# Designing a nanobody against a Pontibacter DUF4352 protein

The target is a DUF4352 domain-containing protein from Pontibacter, possibly a single domain of it.

Target sequence: MKTKLTLTCAIAALAALASCGKKDEVAPKPIAVDKTVEFKVFASKDYSKSYQADDEVRIYLSIRRRNKKTLESTVVFDTTFYKKLKELPLESNPITINKKISNVIVEDEWVDIGSGARVGGFGYGGTQPFPEDETVKSIEVEW

Starting nanobody, numbered sequentially along the chain: DVQLVESGGGLVQPGGSLRLSCAASESFFEFYPMAWYRQGPGEQRELVAVIDPNGVAQYADSVKGRFTISRDNAKNMVYLLMSNLRPEDTAVYYCNRDGVGPWGQGTQVTVSS

Backbone model:
């Protein structure tokens, strides 16, 4: 952010300061914040005894910065991985993935958070905006 | 791998309508936001519309009220209904996974009397 005081000299002694006053429009500093998304991936039950124990869940996680005017996005994080259901921990000890997004300028952009899970023909997914007034957002991906 | 096939373009008079289709071969299509872009002669590619996995759509100002993006997750399809077409809508239209490559060949839309 460029911040330059306009030197409006009122008196001859300040004329040297006024003649140093270059024409820069004083812009307010954009509010830039760091944001963190915490993904927590876990199972709703212990699948190790299930007939589905060796079924694979596909997990999709994403973070994008989206421009408010153009709607175009920049990918911060986009990953897909697989786990056998028996390897998926319970909520008390979830797989945790933390991602920091530096210098989010909320006046110009927002952060879209995507998540989803699928086993065979069943699944869910979607996106949601990171709330502008928060700096940490926890996203649960439960199977 | 991901393949996207656009279709439905053509020549249309001003004020006319076209419906573009995008067939995706992407497994787990329902996880991903999808978008339509266009590139006019000598211009940079620009986003036209985006639709999230739940069907919530957003539009560029230049097409709001005239274009409608939709998706059918069961068929892995994305659509762009273009109404009240204008000569400035002339472009190659591309479907894409919200800016994540690769890009298809696109479909040409020409609005001309």
């Amino acid at each position: 952010m460029k911040t330059k005081l306009t030197l409006t000299c009122a008196i001859a002694a300040l004329a040297a300061l006024a003649s140093c006053g270059k024409k820069d429009e004083v812009a307010p500093k954009p509010i830039a914040v760091d944001k963190t998304v915490e993904f927590k991936v876990f199972a709703s039950k212990d699948y190790s005894k299930s007939y589905q124990a060796d079924d694979e869940v596909r997990i999709y996680l994403s973070i994008r910065r989206r421009n408010k005017k153009t709607l175009e996005s920049t990918v911060v994080f986009d990953t897909t991985f697989y786990k056998k259901l028996k390897e998926l921990p319970l909520e008390s000890n979830p797989i945790t993935i933390n991602k920091k997004i530096s210098n989010v300028i909320v006046e110009d952009e927002w952060v879209d958070i995507g998540s989803g899970a699928r086993v065979g023909g069943f699944g869910y997914g979607g996106t949601q905006p990171f709330p502008e007034d928060e700096t940490v957002k926890s996203i649960e991906v439960e199977w | 791998d991901v393949q996207l096939v656009e279709s439905g373009g053509g020549l249309v008079q001003p004020g006319g309508s076209l419906r573009l289709s995008c067939a995706a071969s992407e497994s787990f299509f329902e996880f991903y936001p999808m978008a339509w872009y266009r590139q006019g002669p000598g211009e940079q590619r620009e986003l036209v519309a985006v639709i999230d996995p739940n069907g919530v759509a957003q539009y560029a100002d230049s097409v709001k009220g005239r274009f409608t993006i939709s998706r059918d997750n069961a068929k892995n399809m994305v659509y762009l209904l273009m109404s009240n077409l204008r000569p400035e809508d002339t472009a190659v239209y591309y479907c894409n996974r919200d800016g994540v490559g690769p890009w298809g060949q696109g479909t040409q839309v020409t609005v001309s009397s």

All structures and binding effects described here were computed, and none was measured.

## Step 1: Phe31Ser/Asp52Ser

The starting nanobody served as the first reference, meaning the best design so far. Its Phe31, in CDR1, lay against target Arg58, Tyr60, Gly116, Ala117 and Arg118, while Asp52, in CDR2, hydrogen-bonded to target Thr127.

The Phe31Ser/Asp52Ser variant was predicted to be far less able to bind, and it had no reliable pose. Serine probably could not cover the surface that the phenyl ring had, although either swap could have been responsible.

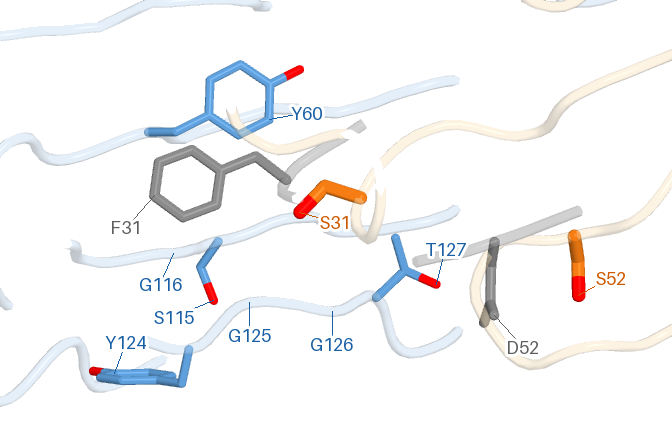
Phe31Ser/Asp52Ser near target Tyr60, Gly116 and Thr127, with old side chains in gray, new ones in orange and target residues in blue. In every panel, a dashed line is a polar contact in that particular model; some don't hold up in repeat predictions, and the text doesn't count them.

## Step 2: Asp52Asn/Arg97Asp

Binder Asp52 again lost its charge beside target Thr127. Binder Arg97, in CDR3, had formed a salt bridge with target Asp78 while sitting near the like-charged Arg64.

With Asp52Asn/Arg97Asp, the binder was expected to bind much less tightly. No convincing complex emerged. Reversing the charge at 97 may have turned attraction to Asp78 into repulsion, but its effect was not separated from that of Asn52.

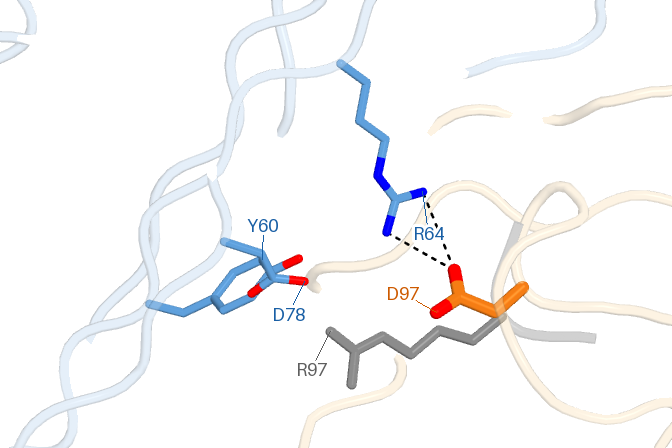
Arg97Asp with target Tyr60, Arg64 and Asp78.

## Step 3: Pro53Tyr/Arg97Ala

Binder Pro53, in CDR2, rested on target Gly126 and Thr127, and Arg97 paired with target Asp78.

When Pro53Tyr/Arg97Ala was introduced, predicted binding weakened greatly, and the nanobody could not be placed with confidence. Alanine cannot form a salt bridge, and tyrosine may have been too large for proline's close fit against the target backbone.

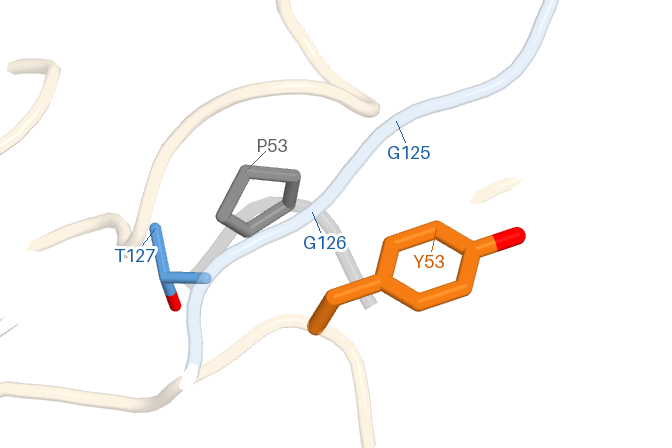
Pro53Tyr with target Gly125, Gly126 and Thr127.

## Step 4: Tyr32Trp/Asp98Asn

Binder Tyr32, in CDR1, hydrogen-bonded to target Arg58 and touched Tyr60. Asp98, in CDR3, lay against target Arg64, made a backbone hydrogen bond to it, and formed salt bridges with Arg64 and Arg66.

With Tyr32Trp/Asp98Asn, the modelled complex seemed far more loosely bound, with no settled geometry. Asparagine keeps aspartate's shape without its charge, so lost attraction to the arginines was a plausible cause. The larger ring at 32 may also have contributed.

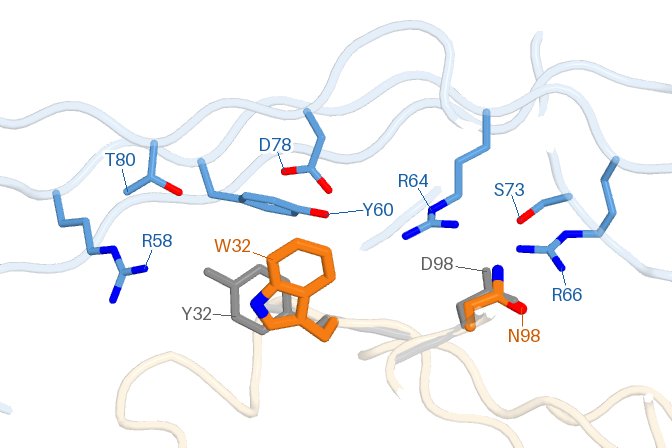
Tyr32Trp/Asp98Asn laid onto the earlier design's pose, with target Arg58, Tyr60, Arg64 and Arg66.

## Step 5: Ser27Asp/Gln58Tyr

Binder Ser27, in CDR1, had no persistent contact with the target. Gln58, in CDR2, touched target Leu71 and Trp110.

When Ser27Asp/Gln58Tyr was applied, predicted binding went up, and this variant became the reference. Asp27 gained a backbone hydrogen bond to target Arg118, and Tyr58 kept glutamine's partners. Target Arg58 lost its salt bridge to binder Glu26 and its hydrogen bond to Tyr32. An aromatic ring plausibly suited the hydrophobic Leu71 and Trp110, and an acid the nearby arginines, but neither swap was tested alone.

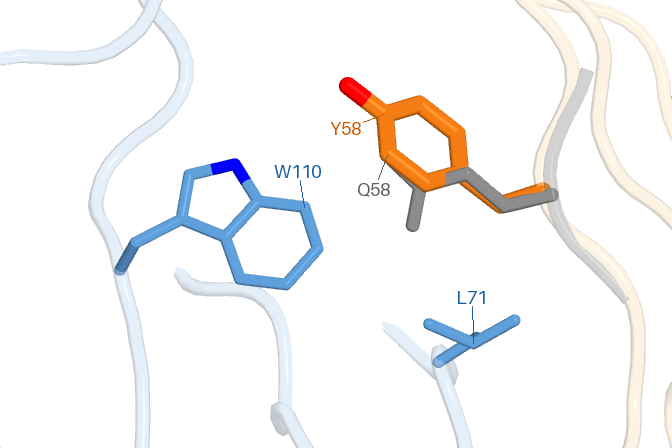
Gln58Tyr with target Leu71 and Trp110.

## Step 6: Asp98Tyr

In the new reference, binder Asp98 still engaged target Arg64 and Arg66, and it also hydrogen-bonded to Ser73.

The Asp98Tyr variant had a far lower predicted affinity than the reference and no dependable pose. This single swap showed that the position mattered. A bulky, neutral ring was probably a poor substitute for a small carboxylate held by arginines.

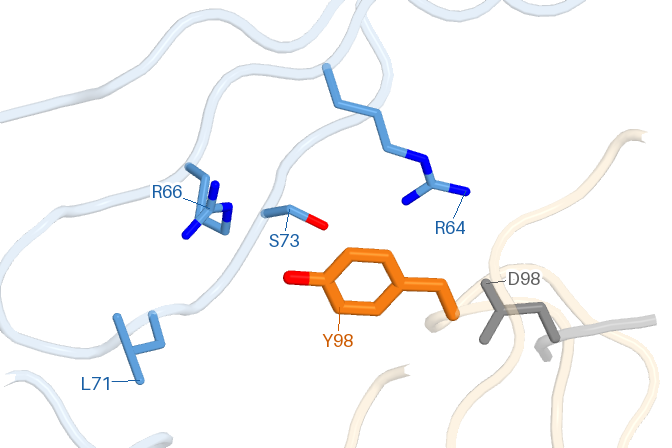
Asp98Tyr with target Arg64, Arg66, Leu71 and Ser73.

## Step 7: Tyr59Arg/Asp98Asn

Binder Tyr59, in CDR2, only grazed target Leu71, whereas Asp98 was bonded to target Arg64, Arg66 and Ser73.

The Tyr59Arg/Asp98Asn variant was predicted to be much less able to bind, and its placement was uncertain. The result again fitted a need for negative charge at 98, although adding an arginine near an arginine-rich surface could also have hurt.

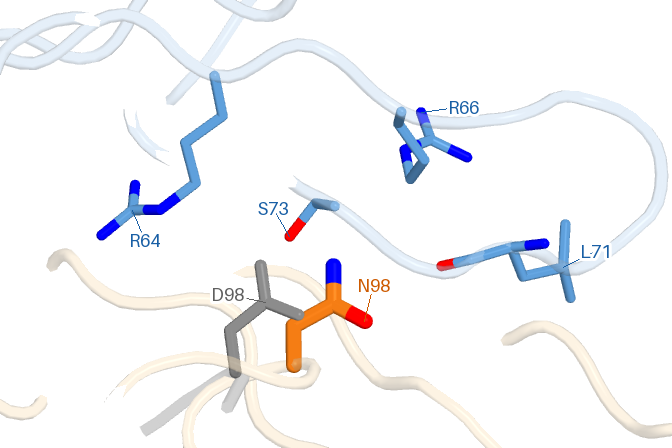
Asp98Asn with target Arg64, Arg66, Leu71 and Ser73.

## Step 8: Val50Tyr

Binder Val50, in CDR2, made only glancing contact with target Arg66.

With Val50Tyr, the binder was expected to bind far less tightly. No trustworthy pose was found. Valine's faint contact did little to explain this, but tyrosine may have crowded Arg66, a partner of binder Asp98. A light contact need not mean there is room to grow.

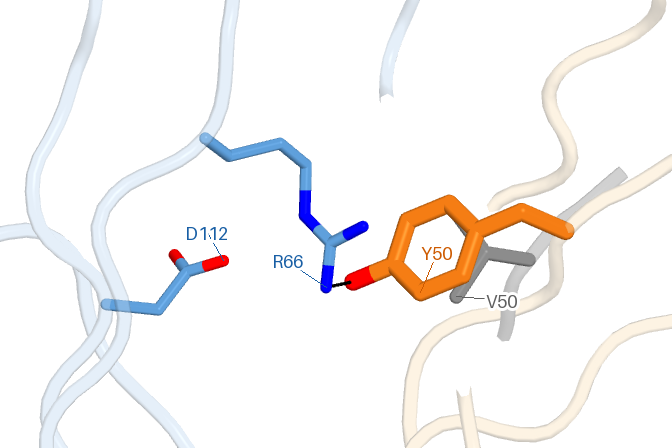
Val50Tyr with target Arg66 and Asp112.

## Step 9: Phe31Leu/Asp98Phe

Binder Phe31 now covered target Tyr60, Gly116, Ala117 and Arg118, and Asp98 held its salt bridges to target Arg64 and Arg66.

Introducing Phe31Leu/Asp98Phe sharply weakened predicted binding and left no credible docking arrangement. Removing the charge at 98 may have been enough, so the step could not show whether leucine was an acceptable replacement for the flat ring at 31.

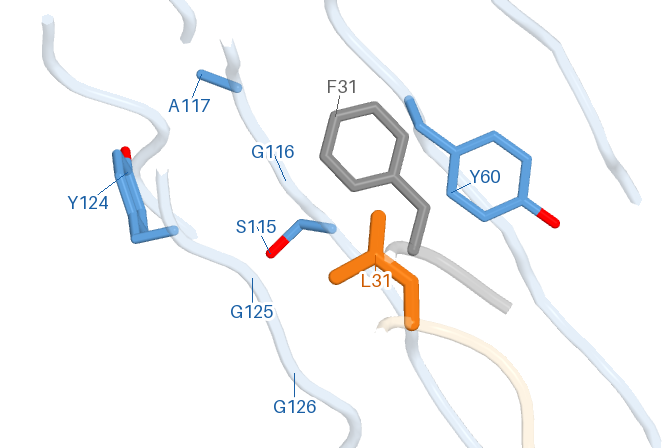
Phe31Leu with target Tyr60, Gly116, Ala117 and Tyr124.

## Step 10: Phe28Trp

Binder Phe28, in CDR1, lay against target Arg58, Thr80 and Arg118.

With Phe28Trp, the modelled complex seemed more loosely bound, and the reference stood. Tryptophan kept the contact with Arg58 but no longer reached Thr80 or Arg118. The larger ring probably fitted this polar, positively charged spot less well.

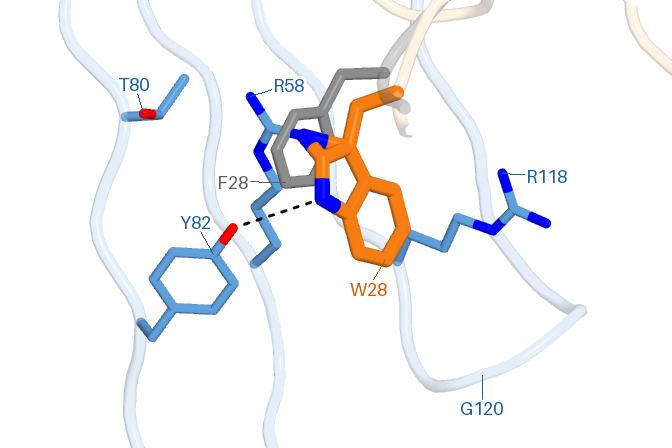
Phe28Trp with target Arg58, Thr80 and Arg118.

## Step 11: Phe28Leu/Asp52Thr

These swaps replaced binder Phe28, beside target Arg58, Thr80 and Arg118, and binder Asp52, the hydrogen-bond partner of target Thr127.

With Phe28Leu/Asp52Thr applied, predicted binding rose, and the variant became the reference. Leu28 touched only Arg58, and Thr52 rested against Thr127 without the hydrogen bond. Elsewhere, binder Asp27 gained a salt bridge to target Arg58, while binder Asn54 settled on Gly126 and hydrogen-bonded to the backbone of Thr127.

Leucine gave up the same contacts as tryptophan had, so those losses alone did not decide the outcome. The benefit may have come from neighbouring residues seating better, and it could not be assigned to either swap.

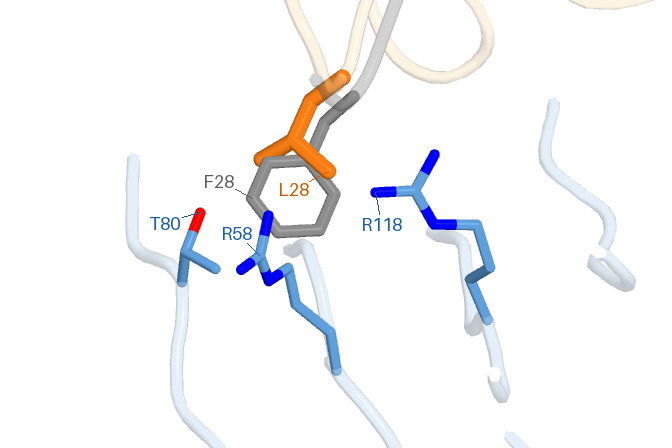
Phe28Leu with target Arg58, Thr80 and Arg118.

## Step 12: Leu28Asp

Binder Leu28 offered only a nonpolar contact to target Arg58.

The Leu28Asp variant had a higher predicted affinity and replaced the reference. Asp28 stayed against Arg58 and formed salt bridges with it and with target Arg118, while binder Asp27 lost its own bridge to Arg58. Binder Phe31 gained contact with Arg118, and Asp98 with Arg64. The likely lesson was that these arginines were better served by a small acid than by a hydrophobic group.

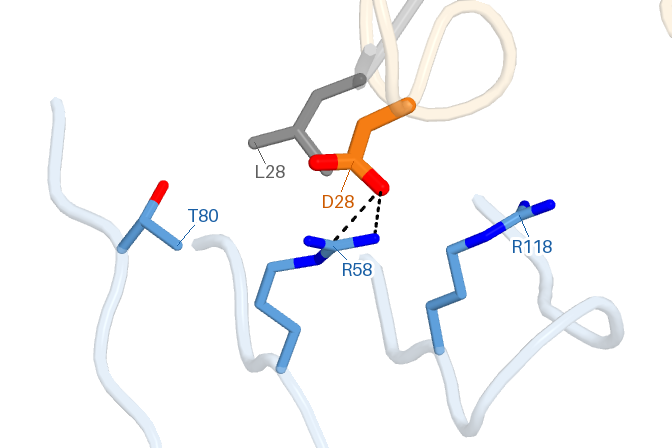
Leu28Asp with target Arg58, Thr80 and Arg118.

## Step 13: Asp28Gln/Pro33Glu

Binder Asp28 bridged target Arg58 and Arg118, and Pro33, in CDR1, leaned on target Arg64.

The Asp28Gln/Pro33Glu variant was predicted to be far less able to bind and had no well-defined pose. Glutamine removed the charge at 28, but earlier designs had docked with neutral residues there. Losing proline may therefore also have disturbed the loop, even though glutamate might seem a natural partner for Arg64.

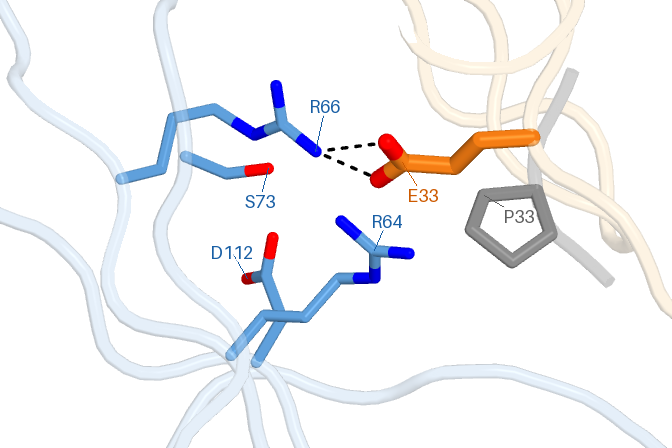
Pro33Glu with target Arg64, Arg66, Ser73 and Asp112.

## Step 14: Tyr32Ile/Tyr59Ala

Binder Tyr32 lay against target Tyr60, and Tyr59 brushed target Leu71.

With Tyr32Ile/Tyr59Ala, the binder was expected to bind less tightly. Both new residues kept those contacts, and binder Glu30 gained one with target Arg118. However, Asp28 lost its salt bridge to Arg118, and Phe31 lost contact with Arg118 and Tyr124. One or both tyrosines may have helped to position the loops.

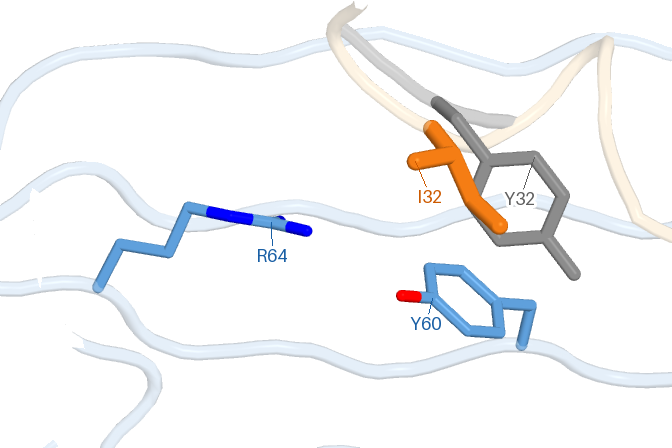
Tyr32Ile with target Tyr60 and Arg64.

## Step 15: Tyr32Pro/Asn54Tyr

Binder Tyr32 touched target Tyr60. Asn54, in CDR2, sat on target Gly126 and hydrogen-bonded to the backbone of Thr127.

When Tyr32Pro/Asn54Tyr was introduced, predicted binding weakened severely, and no pose could be trusted. Proline may have distorted CDR1, while tyrosine removed the compact amide at 54. This step alone could not distinguish the two effects.

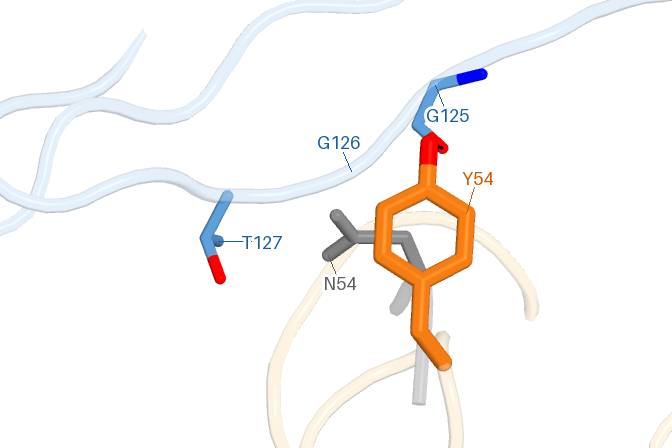
Asn54Tyr with target Gly125, Gly126 and Thr127.

## Step 16: Asn54Arg/Tyr58Ser

Binder Asn54 met target Gly126 and Thr127, and binder Tyr58 lay against target Leu71 and Trp110.

With Asn54Arg/Tyr58Ser, the modelled complex seemed much more loosely bound, and its arrangement was unresolved. Arginine may have been too long to sit against the target backbone, and serine too small to cover the hydrophobic patch.

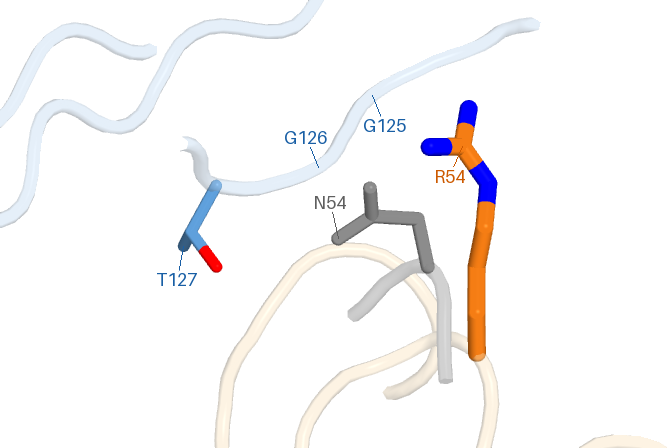
Asn54Arg with target Gly125, Gly126 and Thr127.

## Step 17: Asn54Tyr

Here only binder Asn54, the partner of target Gly126 and Thr127, was swapped.

With Asn54Tyr applied, predicted binding fell steeply, and the nanobody had no secure placement. This swap was thus sufficient to account for the result of step 15. Glycine-rich strands leave their backbone exposed, which probably favored a short hydrogen-bonding side chain over a large one.

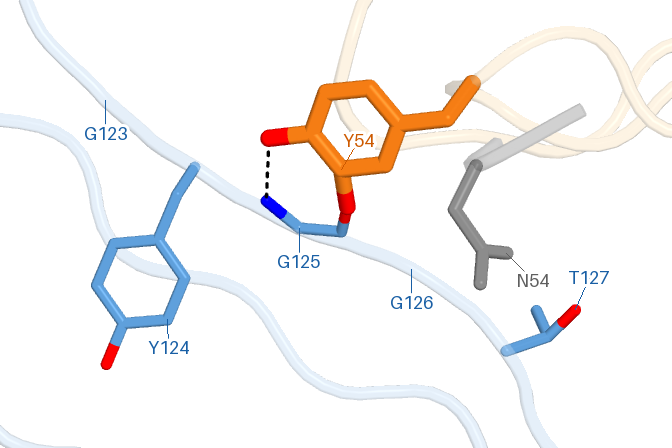
Asn54Tyr with the target stretch from Gly123 to Thr127.

## What the target wants from a binder

The best design came from step 12 and carried Ser27Asp/Phe28Asp/Asp52Thr/Gln58Tyr. It was predicted to bind far better than the starting nanobody, with a confidently modelled interface.

Final sequence: DVQLVESGGGLVQPGGSLRLSCAASEDDFEFYPMAWYRQGPGEQRELVAVITPNGVAYYADSVKGRFTISRDNAKNMVYLLMSNLRPEDTAVYYCNRDGVGPWGQGTQVTVSS

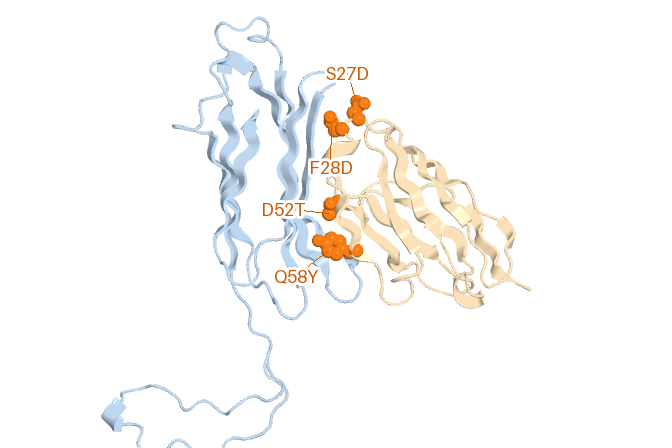
The final complex, with the target in pale blue, the binder in pale orange and the side chains that differ from the start as orange spheres.

The predictions favored acids facing the target's arginines: binder Asp28 for Arg58 and Arg118, and Asp98 for Arg64 and Arg66. Binder Glu30 also paired with Arg118, and Arg97 supplied the opposite charge for target Asp78.

The favored design placed aromatic rings at binder position 31, over target Tyr60, Gly116 to Arg118 and Tyr124, at 32, against Tyr60, and at 58, against Leu71 and Trp110. Framework Leu47 also touched Leu71, and Pro33 met Arg64. Along target Gly125 to Thr127, the predictions favored compact residues: binder Thr52, Pro53 and the hydrogen-bonding Asn54.

The clearest swaps to avoid, each predicted to hurt on its own, were tryptophan at 28 and tyrosine at 50, 54 or 98. The predictions also argued against losing the charge at 97 or 98, shrinking the rings or replacing the prolines, though that evidence came mostly from paired swaps.